# Mutational analysis of a nanobody designed against LptC

Target, the LPS export ABC transporter periplasmic protein LptC from Imperialibacter: MSDMPLYEGPVMEIKDVVTLFSDSAKVRIRLEAPTQFEFENGDREFPDGVYIEFFEKDGTKSSTLRADRGEKNAKENLYKAEGNVVVISLLDGDELNTEELYWTPIKEEIFTDKFVTIRSEGEIHTGEGMTARQDFSSYSITKPTGTLTIDDPQ

Starting nanobody (VHH): EVQLVESGGGLVQPGGSLTLSCAASGSTSNIYLMAWYRQAPGKKRELVAGIDSDGSTQYMDSVKGRFTISRDNAKNSVYLQMNSLRAEDTAVYYCAAFVVDPRTKAIAKRYWGQGTLVTVSS

Modelled complex:
């Protein structure tokens, strides 16, 4: 009888990966990572960081997302970003900070149930949970906990 | 870290011109994108123009053809030439610099200047 465990590790490792998501032959999303592990079921892991750029239909870069690590659930087509998650809107300069963020490319949405900080126009908005468009053009904090005014733009 | 100093704002008649300047100092080697934003009273801050490290530019629709962004890498400076100014261009204009992590190329930090006021009024 074999005593070998079932192999459950990745089936492919890609260094310095670039993945392009297109809609109607236009690149809408560019995902970069130093390391991608791919699993037999199509799941992916990005243990050494993930960086995502989002584009408007006219090619304008609208927002960026970075995290210390990420993963993709292939069955649900759902991405998860973890660790020092930063979303920056290039459209207005707003910044989201959180520790965990989900991204659903089909819905073009990002969301979390964790604590968030949003820096916007000299204010810091805080709360528990958030849903936003991936270009960060609109957001809704589920359970707002505060707003602070700061002296200089951030 | 990066410090940004804007200059060139002022009062100008409709149809007039101004040039805004923004000088970056400090740790400037990893600046990927420099941009001008503006915020009018009671309005959300909006991107006016941006220029990246390879010289690619982008403009908001309402300023295309009137404003030109340019970059002088030797001086770590960005300029906004504003022509055919209109009353709706009245705002505080902010310079921004977006710094990348050289290992991952991710935008890691963003820096703002203190702003310079442009008033377009007859």
């Amino acid at each position: 009888m074999s005593d070998m465990p079932l192999y459950e590790g990745p089936v492919m490792e890609i260094k310095d990966v670039v993945t392009l998501f297109s809609d109607s032959a236009k690149v809408r999303i560019r995902l970069e990572a130093p390391t991608q592990f791919e699993f037999e079921n199509g799941d992916r892991e990005f243990p050494d960081g993930v960086y995502i750029e989002f584009f408007e239909k006219d090619g304008t870069k609208s927002s960026t997302l970075r995290a210390d690590r990420g993963e993709k659930n292939a069955k649900e087509n759902l991405y998860k970003a973890e660790g020092n998650v930063v979303v920056i809107s290039l459209l207005d300069g707003d910044e989201l900070n959180t520790e965990e963020l989900y991204w659903t490319p089909i819905k073009e949405e990002i969301f979390t149930d964790k604590f968030v900080t949003i820096r916007s126009e000299g204010e810091i908005h805080t709360g528990e949970g958030m849903t936003a468009r991936q270009d960060f053009s609109s957001y809704s904090i589920t359970k707002p906990t505060g707003t602070l005014t700061i002296d200089d733009p951030q | 870290e990066v410090q940004l100093v804007e200059s060139g704002g002022g009062l100008v008649q409709p149809g007039g011109s101004l040039t805004l300047s923004c000088a970056a100092s400090g740790s400037t080697s990893n600046i990927y994108l420099m941009a001008w934003y503006r915020q009018a009273p009671g309005k959300k801050r909006e991107l006016v123009a941006g220029i990246d490290s390879d010289g690619s530019t982008q403009y908001m629709d309402s300023v295309k053809g009137r404003f030109t962004i340019s970059r002088d890498n030797a001086k770590n400076s960005v300029y906004l030439q504003m022509n055919s100014l209109r009353a709706e261009d009245t705002a505080v204009y902010y310079c921004a610099a977006f710094v990348v992590d050289p290992r991952t190329k991710a935008i890691a930090k963003r820096y703002w200047g203190q702003g310079t006021l442009v008033t377009v009024s007859s």

The site comprises target strands bearing Y51, I88 and E95, together with loop residues including L90, L91, D92, E121 and the C-terminal tail. The nanobody framework supplies much of the starting interface. Its Y37, R45 and L47 hydrogen-bond to the target backbone from L90 to D92, and its K44 forms salt bridges with target D92 and D94. In CDR3, F98 rests against target I88 and L90, A106 meets target Y51, and R110 pairs with target E95.

Residues are numbered sequentially along each chain, not by an antibody scheme. All structures and binding effects described here are computed, not measured. Each mutant is built on and compared with the working design, the best sequence up to that point.

## 1. A106D

In the A106D mutant, predicted recognition of the target is poorer than in the starting design. Binder A106 lies against target Y51, whereas the aspartate mutant cannot be placed reliably. A carboxylate may be costly to desolvate beside this aromatic ring. The starting sequence remains the working design.

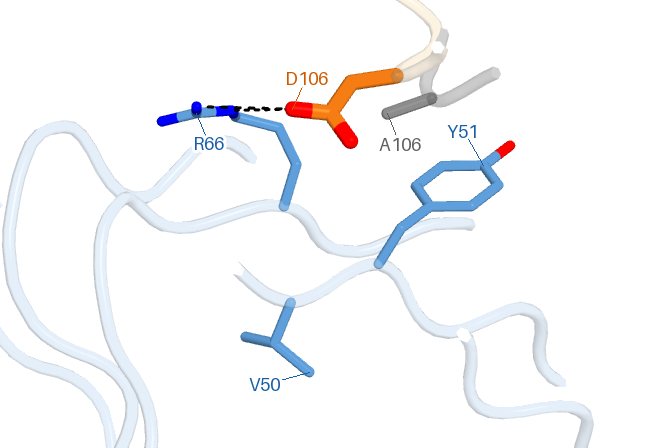
Binder mutation A106D is shown with the old side chain in gray, the new one in orange, and target V50, Y51 and R66 in blue. Only one of the repeated predictions is pictured each time, with dashes for its possible hydrogen bonds; the discussion ignores those that don't recur across predictions.

## 2. Y32P and A106L

For Y32P with A106L, the computed verdict is an impaired binder. In the working design, Y32 of CDR1 hydrogen-bonds to target K61 and binder A106 contacts target Y51. The mutant has no dependable binding geometry. Proline removes the hydroxyl and may distort CDR1, but its effect cannot be separated from that of the leucine. Neither is kept.

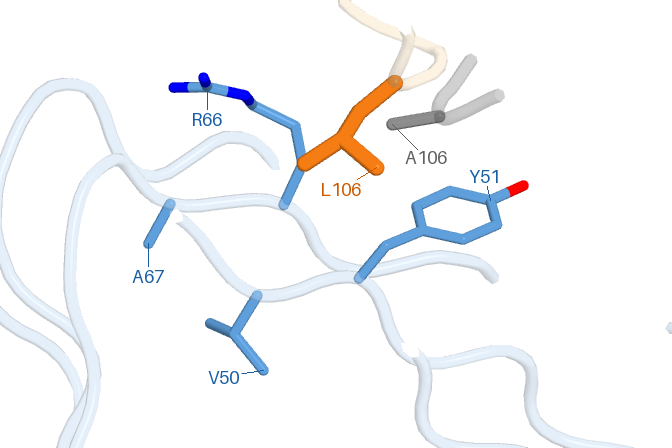
Binder mutation A106L is shown with target V50, Y51, R66 and A67.

## 3. Y32I and I107F

Y32I with I107F seems to diminish predicted affinity. An isoleucine side chain cannot reproduce the hydrogen bond from binder Y32 to target K61. Phenylalanine adds bulk where binder I107 only grazes target Y51, T64, R66, I88 and L90. Either change could be responsible, as the modelled complex is too uncertain to interpret, and both are dropped.

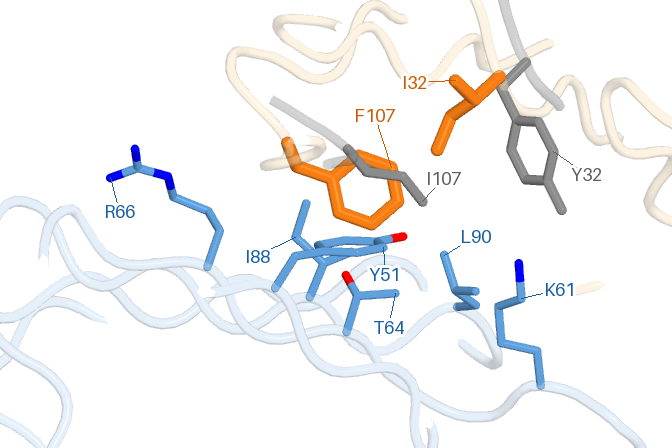
Binder mutations I107F and Y32I are shown with target Y51, K61, T64, R66, I88 and L90.

## 4. A106V and I107F

With A106V and I107F, modelled recognition is poorer than in the working design. Both mutations enlarge neighbouring CDR3 side chains near target Y51, and no trustworthy placement emerges. I107F is shared with mutant 3, which hints that a ring fits poorly here, although neither mutant isolates it. The working design is unchanged.

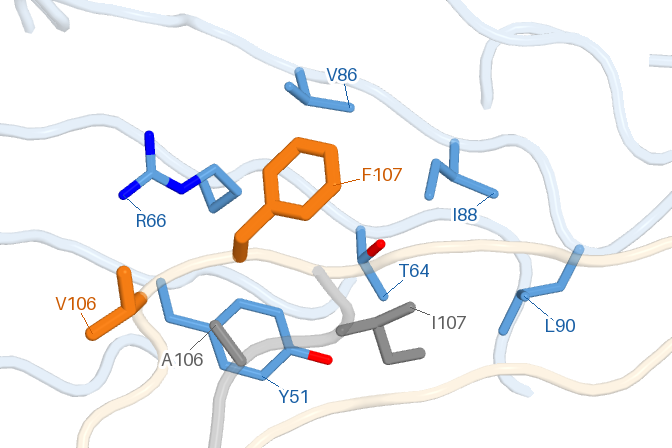
Binder mutations I107F and A106V are overlaid on the earlier design's pose, beside target Y51, T64, R66 and I88.

## 5. A106W and A108V

For A106W with A108V, the predicted verdict is a greatly improved binder. Where alanine reaches only target Y51, binder W106 spreads across target P34, G49, V50 and Y51 and hydrogen-bonds to target E32. An indole plausibly suits this patch because it combines a broad nonpolar face with an NH donor.

Binder A108 has no persistent contact, while V108 lightly brushes target R66, V86 and I88. Elsewhere, the backbone of binder I107 gains a hydrogen bond to target Y51, and binder L47 loses its packing against target L91. The contacts suggest a larger role for tryptophan, but the mutations are not tested separately. Both enter the working design.

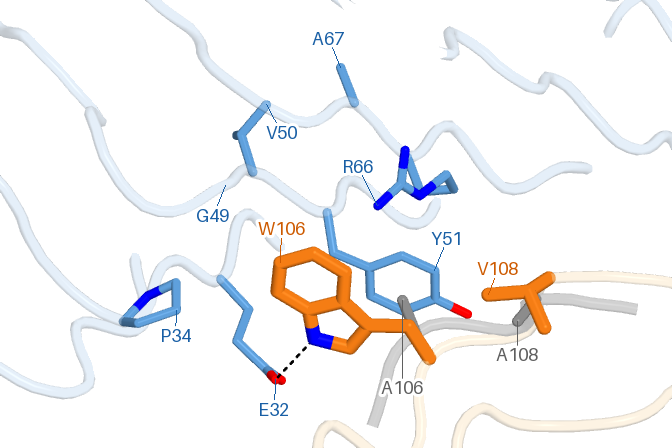
Binder mutations A106W and A108V are shown with target E32, P34, G49, V50, Y51 and R66.

## 6. L33H and W106F

L33H with W106F seems to diminish computed affinity sharply. Position 33 of CDR1 skims target L90 as either leucine or histidine. Binder F106 still covers target G49, V50 and Y51 and reaches R66, but it loses target P34 and cannot donate a hydrogen bond to target E32.

The backbone bond from binder I107 to target Y51 also disappears. Added packing by binder Y37, L47 and I107, against target G93, L91 and I88 respectively, does not compensate. Loss of the indole is a likely cause, though a cost from histidine is not excluded. Neither mutation is retained.

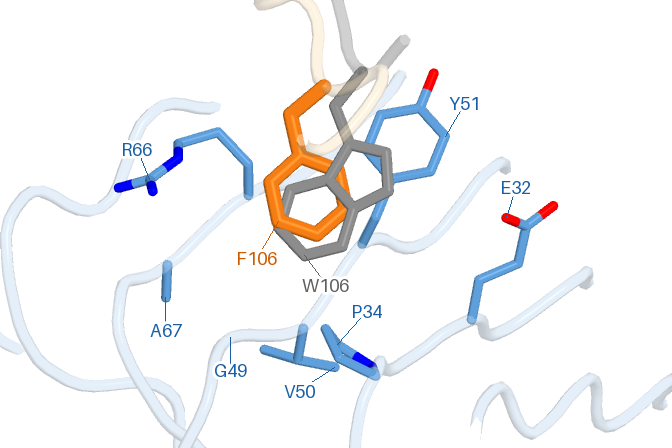
Binder mutation W106F is shown with target E32, P34, G49, V50, Y51 and R66.

## 7. R110S

In the R110S mutant, predicted recognition is greatly improved over the working design. R110 of CDR3 forms a salt bridge with target E95, hydrogen-bonds to the backbone of target G93 and leans on target Q154. Serine replaces these with a hydrogen bond to target E95.

New packing appears between binder Y37 and target G93, binder V108 and target R66, and binder Q114 and target P153, while binder W112 releases target Q154. The gain belongs to this single mutation, despite the lost salt bridge. A short polar side chain may let the surrounding surfaces settle closer while still engaging the carboxylate. R110S joins the working design.

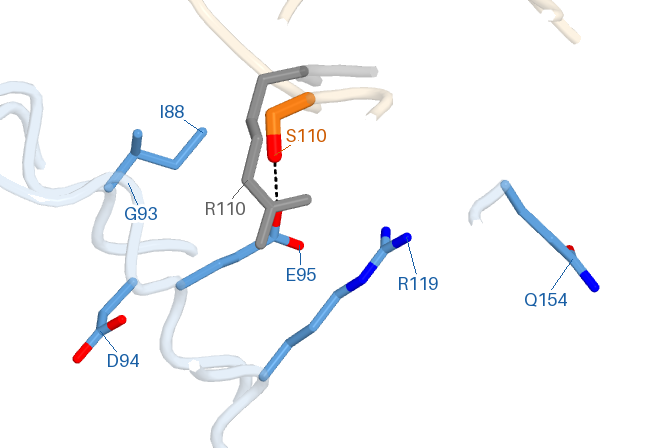
Binder mutation R110S is shown with target G93, D94, E95, R119 and Q154.

## 8. S110R and Y111S

For S110R with Y111S, the modelled verdict is a severely impaired binder. Arginine recovers its bonds to target G93 and E95, while serine at CDR3 position 111 gives up the tyrosine's contact with target Q154. Binder Q114 also leaves target P153, although binder Y32 bonds to target K61 and binder L47 packs against target L91. Reversing the preceding mutation probably explains much of the decline, and the separate cost of Y111S is unknown. Both are discarded.

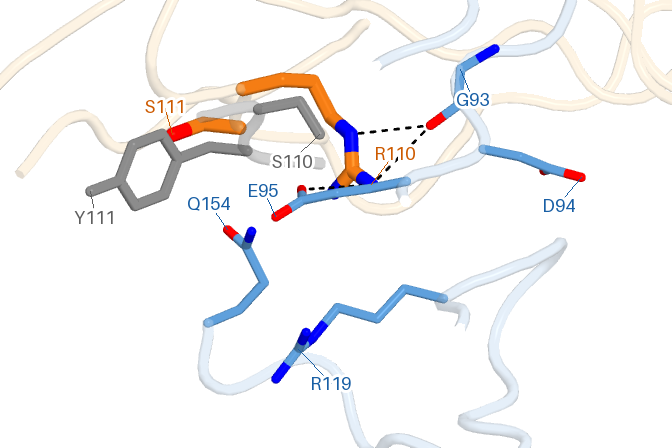
Binder mutations S110R and Y111S are shown with target G93, D94, E95, R119 and Q154.

## 9. W106N and S110Q

W106N with S110Q is expected to diminish affinity greatly. Binder W106 covers the patch around target P34 and Y51, and binder S110 bonds to target E95, but the mutant has no reliable docked arrangement. Asparagine can donate a hydrogen bond yet lacks the indole's surface, and glutamine lengthens the side chain at 110. Either may contribute, and the working design stands.

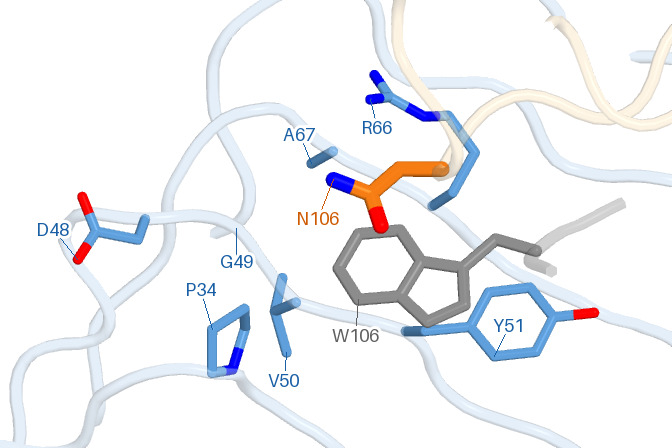
Binder mutation W106N is overlaid on the earlier design's pose, beside target P34, G49, V50 and Y51.

## 10. V108I and S110R

With V108I and S110R, computed recognition is poorer than in the working design. Binder V108 sits against target R66, whereas the larger isoleucine makes only glancing contact with target V86 and I88. Arginine again trades the serine hydrogen bond for a salt bridge to target E95 and a bond to the target G93 backbone. The result is consistent with a preference for serine, leaving the isoleucine's effect unresolved. Neither is carried forward.

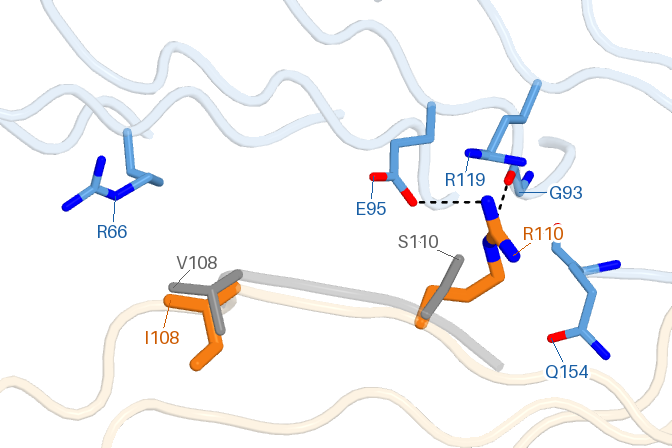
Binder mutations S110R and V108I are shown with target R66, G93, E95, R119 and Q154.

## 11. I107Q

For I107Q, the predicted verdict is a severely impaired binder. Binder I107 hydrogen-bonds to target Y51 through its backbone, and the mutant cannot be positioned with confidence. Glutamine has the same backbone groups, so that bond alone does not explain the loss. The branched aliphatic side chain may help hold CDR3 in shape or suit the nonpolar surface near target I88. Isoleucine stays.

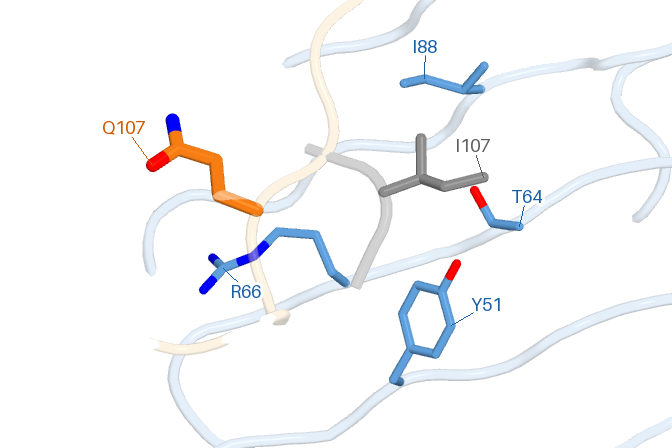
Binder mutation I107Q is overlaid on the earlier design's pose, beside target Y51, T64, R66 and I88.

## 12. W106F and K109D

W106F with K109D seems to diminish modelled affinity. Phenylalanine again loses target E32 and P34 while reaching target R66, and the backbone bond from binder I107 to target Y51 is again absent. Binder K109 only grazes target I88 and E95. Its aspartate replacement forms a salt bridge with target R119 but lies near the like charge of target E95, which may offset the benefit. Binder L47 gains packing against target L91, and binder Q114 loses target P153. Neither mutation is adopted.

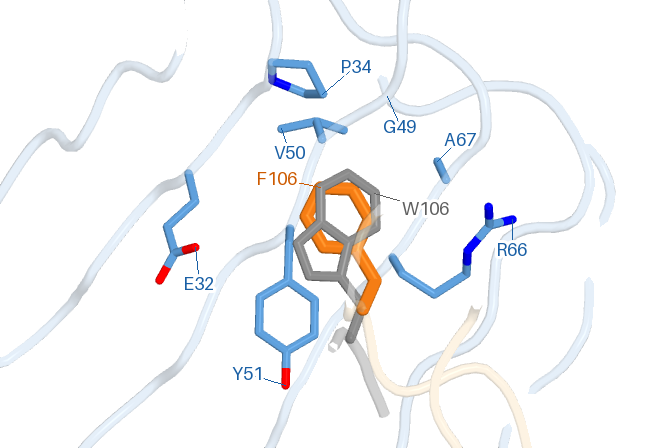
Binder mutation W106F is shown among target E32, P34, G49, V50, Y51 and R66.

## 13. W106T and S110R

With W106T and S110R, predicted recognition is far poorer than in the working design. No credible complex is obtained, so new contacts cannot be assigned. Threonine is presumably too small to span target E32, P34 and Y51 as tryptophan does, and arginine undoes the favorable serine substitution beside target E95. Both are set aside.

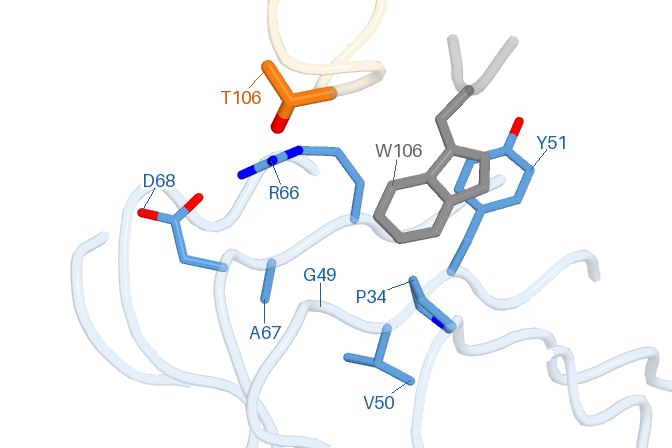
Binder mutation W106T is overlaid on the earlier design's pose, beside target P34, G49, V50, Y51 and R66.

## 14. V108P and Y111L

For V108P with Y111L, the computed verdict is a greatly impaired binder. Proline keeps the valine's contact with target R66 and adds target V86 and I88, while leucine loses the tyrosine's hold on target Q154. The nanobody also shifts on the target. Binder W106 loses its hydrogen bond to target E32 and its contact with target G49, and binder Q39 no longer packs against target E121. Proline may reshape CDR3, gaining local contact at the expense of the wider fit, though Y111L could also contribute. Neither is kept.

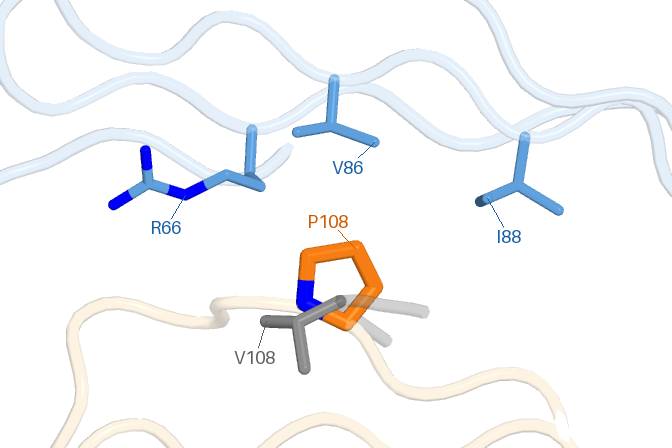
Binder mutation V108P is shown with target R66, V86 and I88.

## 15. W106H and I107L

W106H with I107L seems to diminish predicted affinity sharply. Both original residues engage target Y51, and the mutant's binding mode is uncertain. Histidine retains a ring NH but offers less surface than tryptophan, and leucine retains hydrophobicity but moves the branch point. Size and shape may therefore matter beyond chemical class, at one position or both. The working design is unchanged.

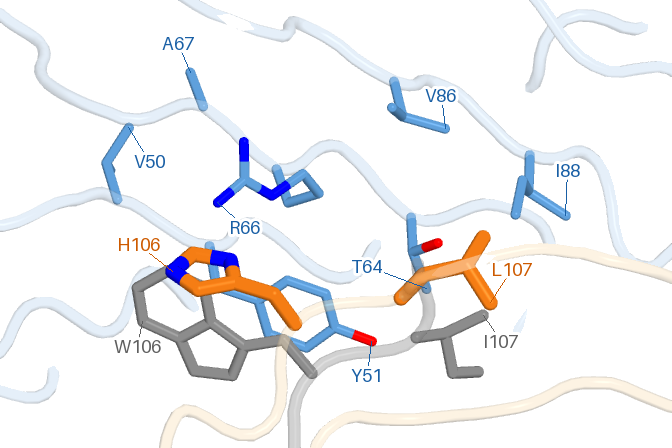
Binder mutations W106H and I107L are overlaid on the earlier design's pose, beside target V50, Y51, T64, R66 and I88.

## Final design and target preferences

The best design is mutant 7, which carries A106W, A108V and R110S. It is predicted to bind far better than the starting nanobody, and its interface is modelled with confidence.

Final sequence: EVQLVESGGGLVQPGGSLTLSCAASGSTSNIYLMAWYRQAPGKKRELVAGIDSDGSTQYMDSVKGRFTISRDNAKNSVYLQMNSLRAEDTAVYYCAAFVVDPRTKWIVKSYWGQGTLVTVSS

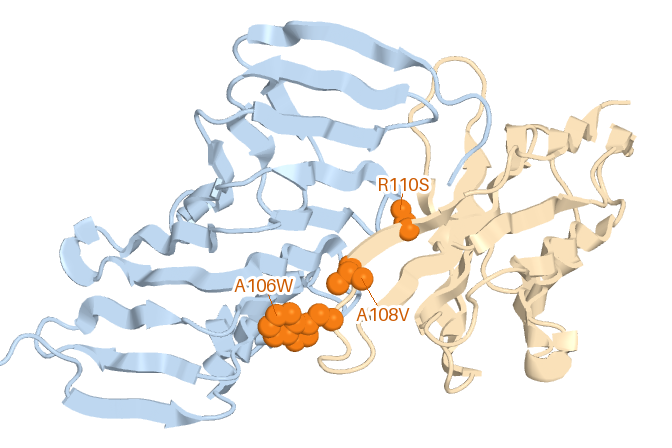
The final complex is shown with the target in pale blue, the binder in pale orange, and side chains that differ from the start as orange spheres.

The predictions favor an interface shared between framework and CDR3. Binder Y37, R45 and L47 bond to the target backbone from L90 to D92, binder K44 and R45 complement the acidic target pair D92 and D94, and binder Q39 engages target E121. Binder F98 covers target I88 and L90, while binder Y111, W112 and Q114 meet the target's tail. Of these positions only 111 is mutated, so their importance is inferred mainly from contacts.

In CDR3, the favored combination has tryptophan at 106, presenting a broad ring to target P34 and G49 through Y51 and a donor to target E32. It keeps isoleucine at 107, places a compact valine at 108 against target R66, and uses a small polar serine at 110 beside target E95. Single mutations argue against aspartate at 106, glutamine at 107 and arginine at 110, even though that arginine forms a salt bridge. Paired mutations also caution, less directly, against smaller substitutes for W106, reshaped side chains at 107, proline at 108 and removal of Y111.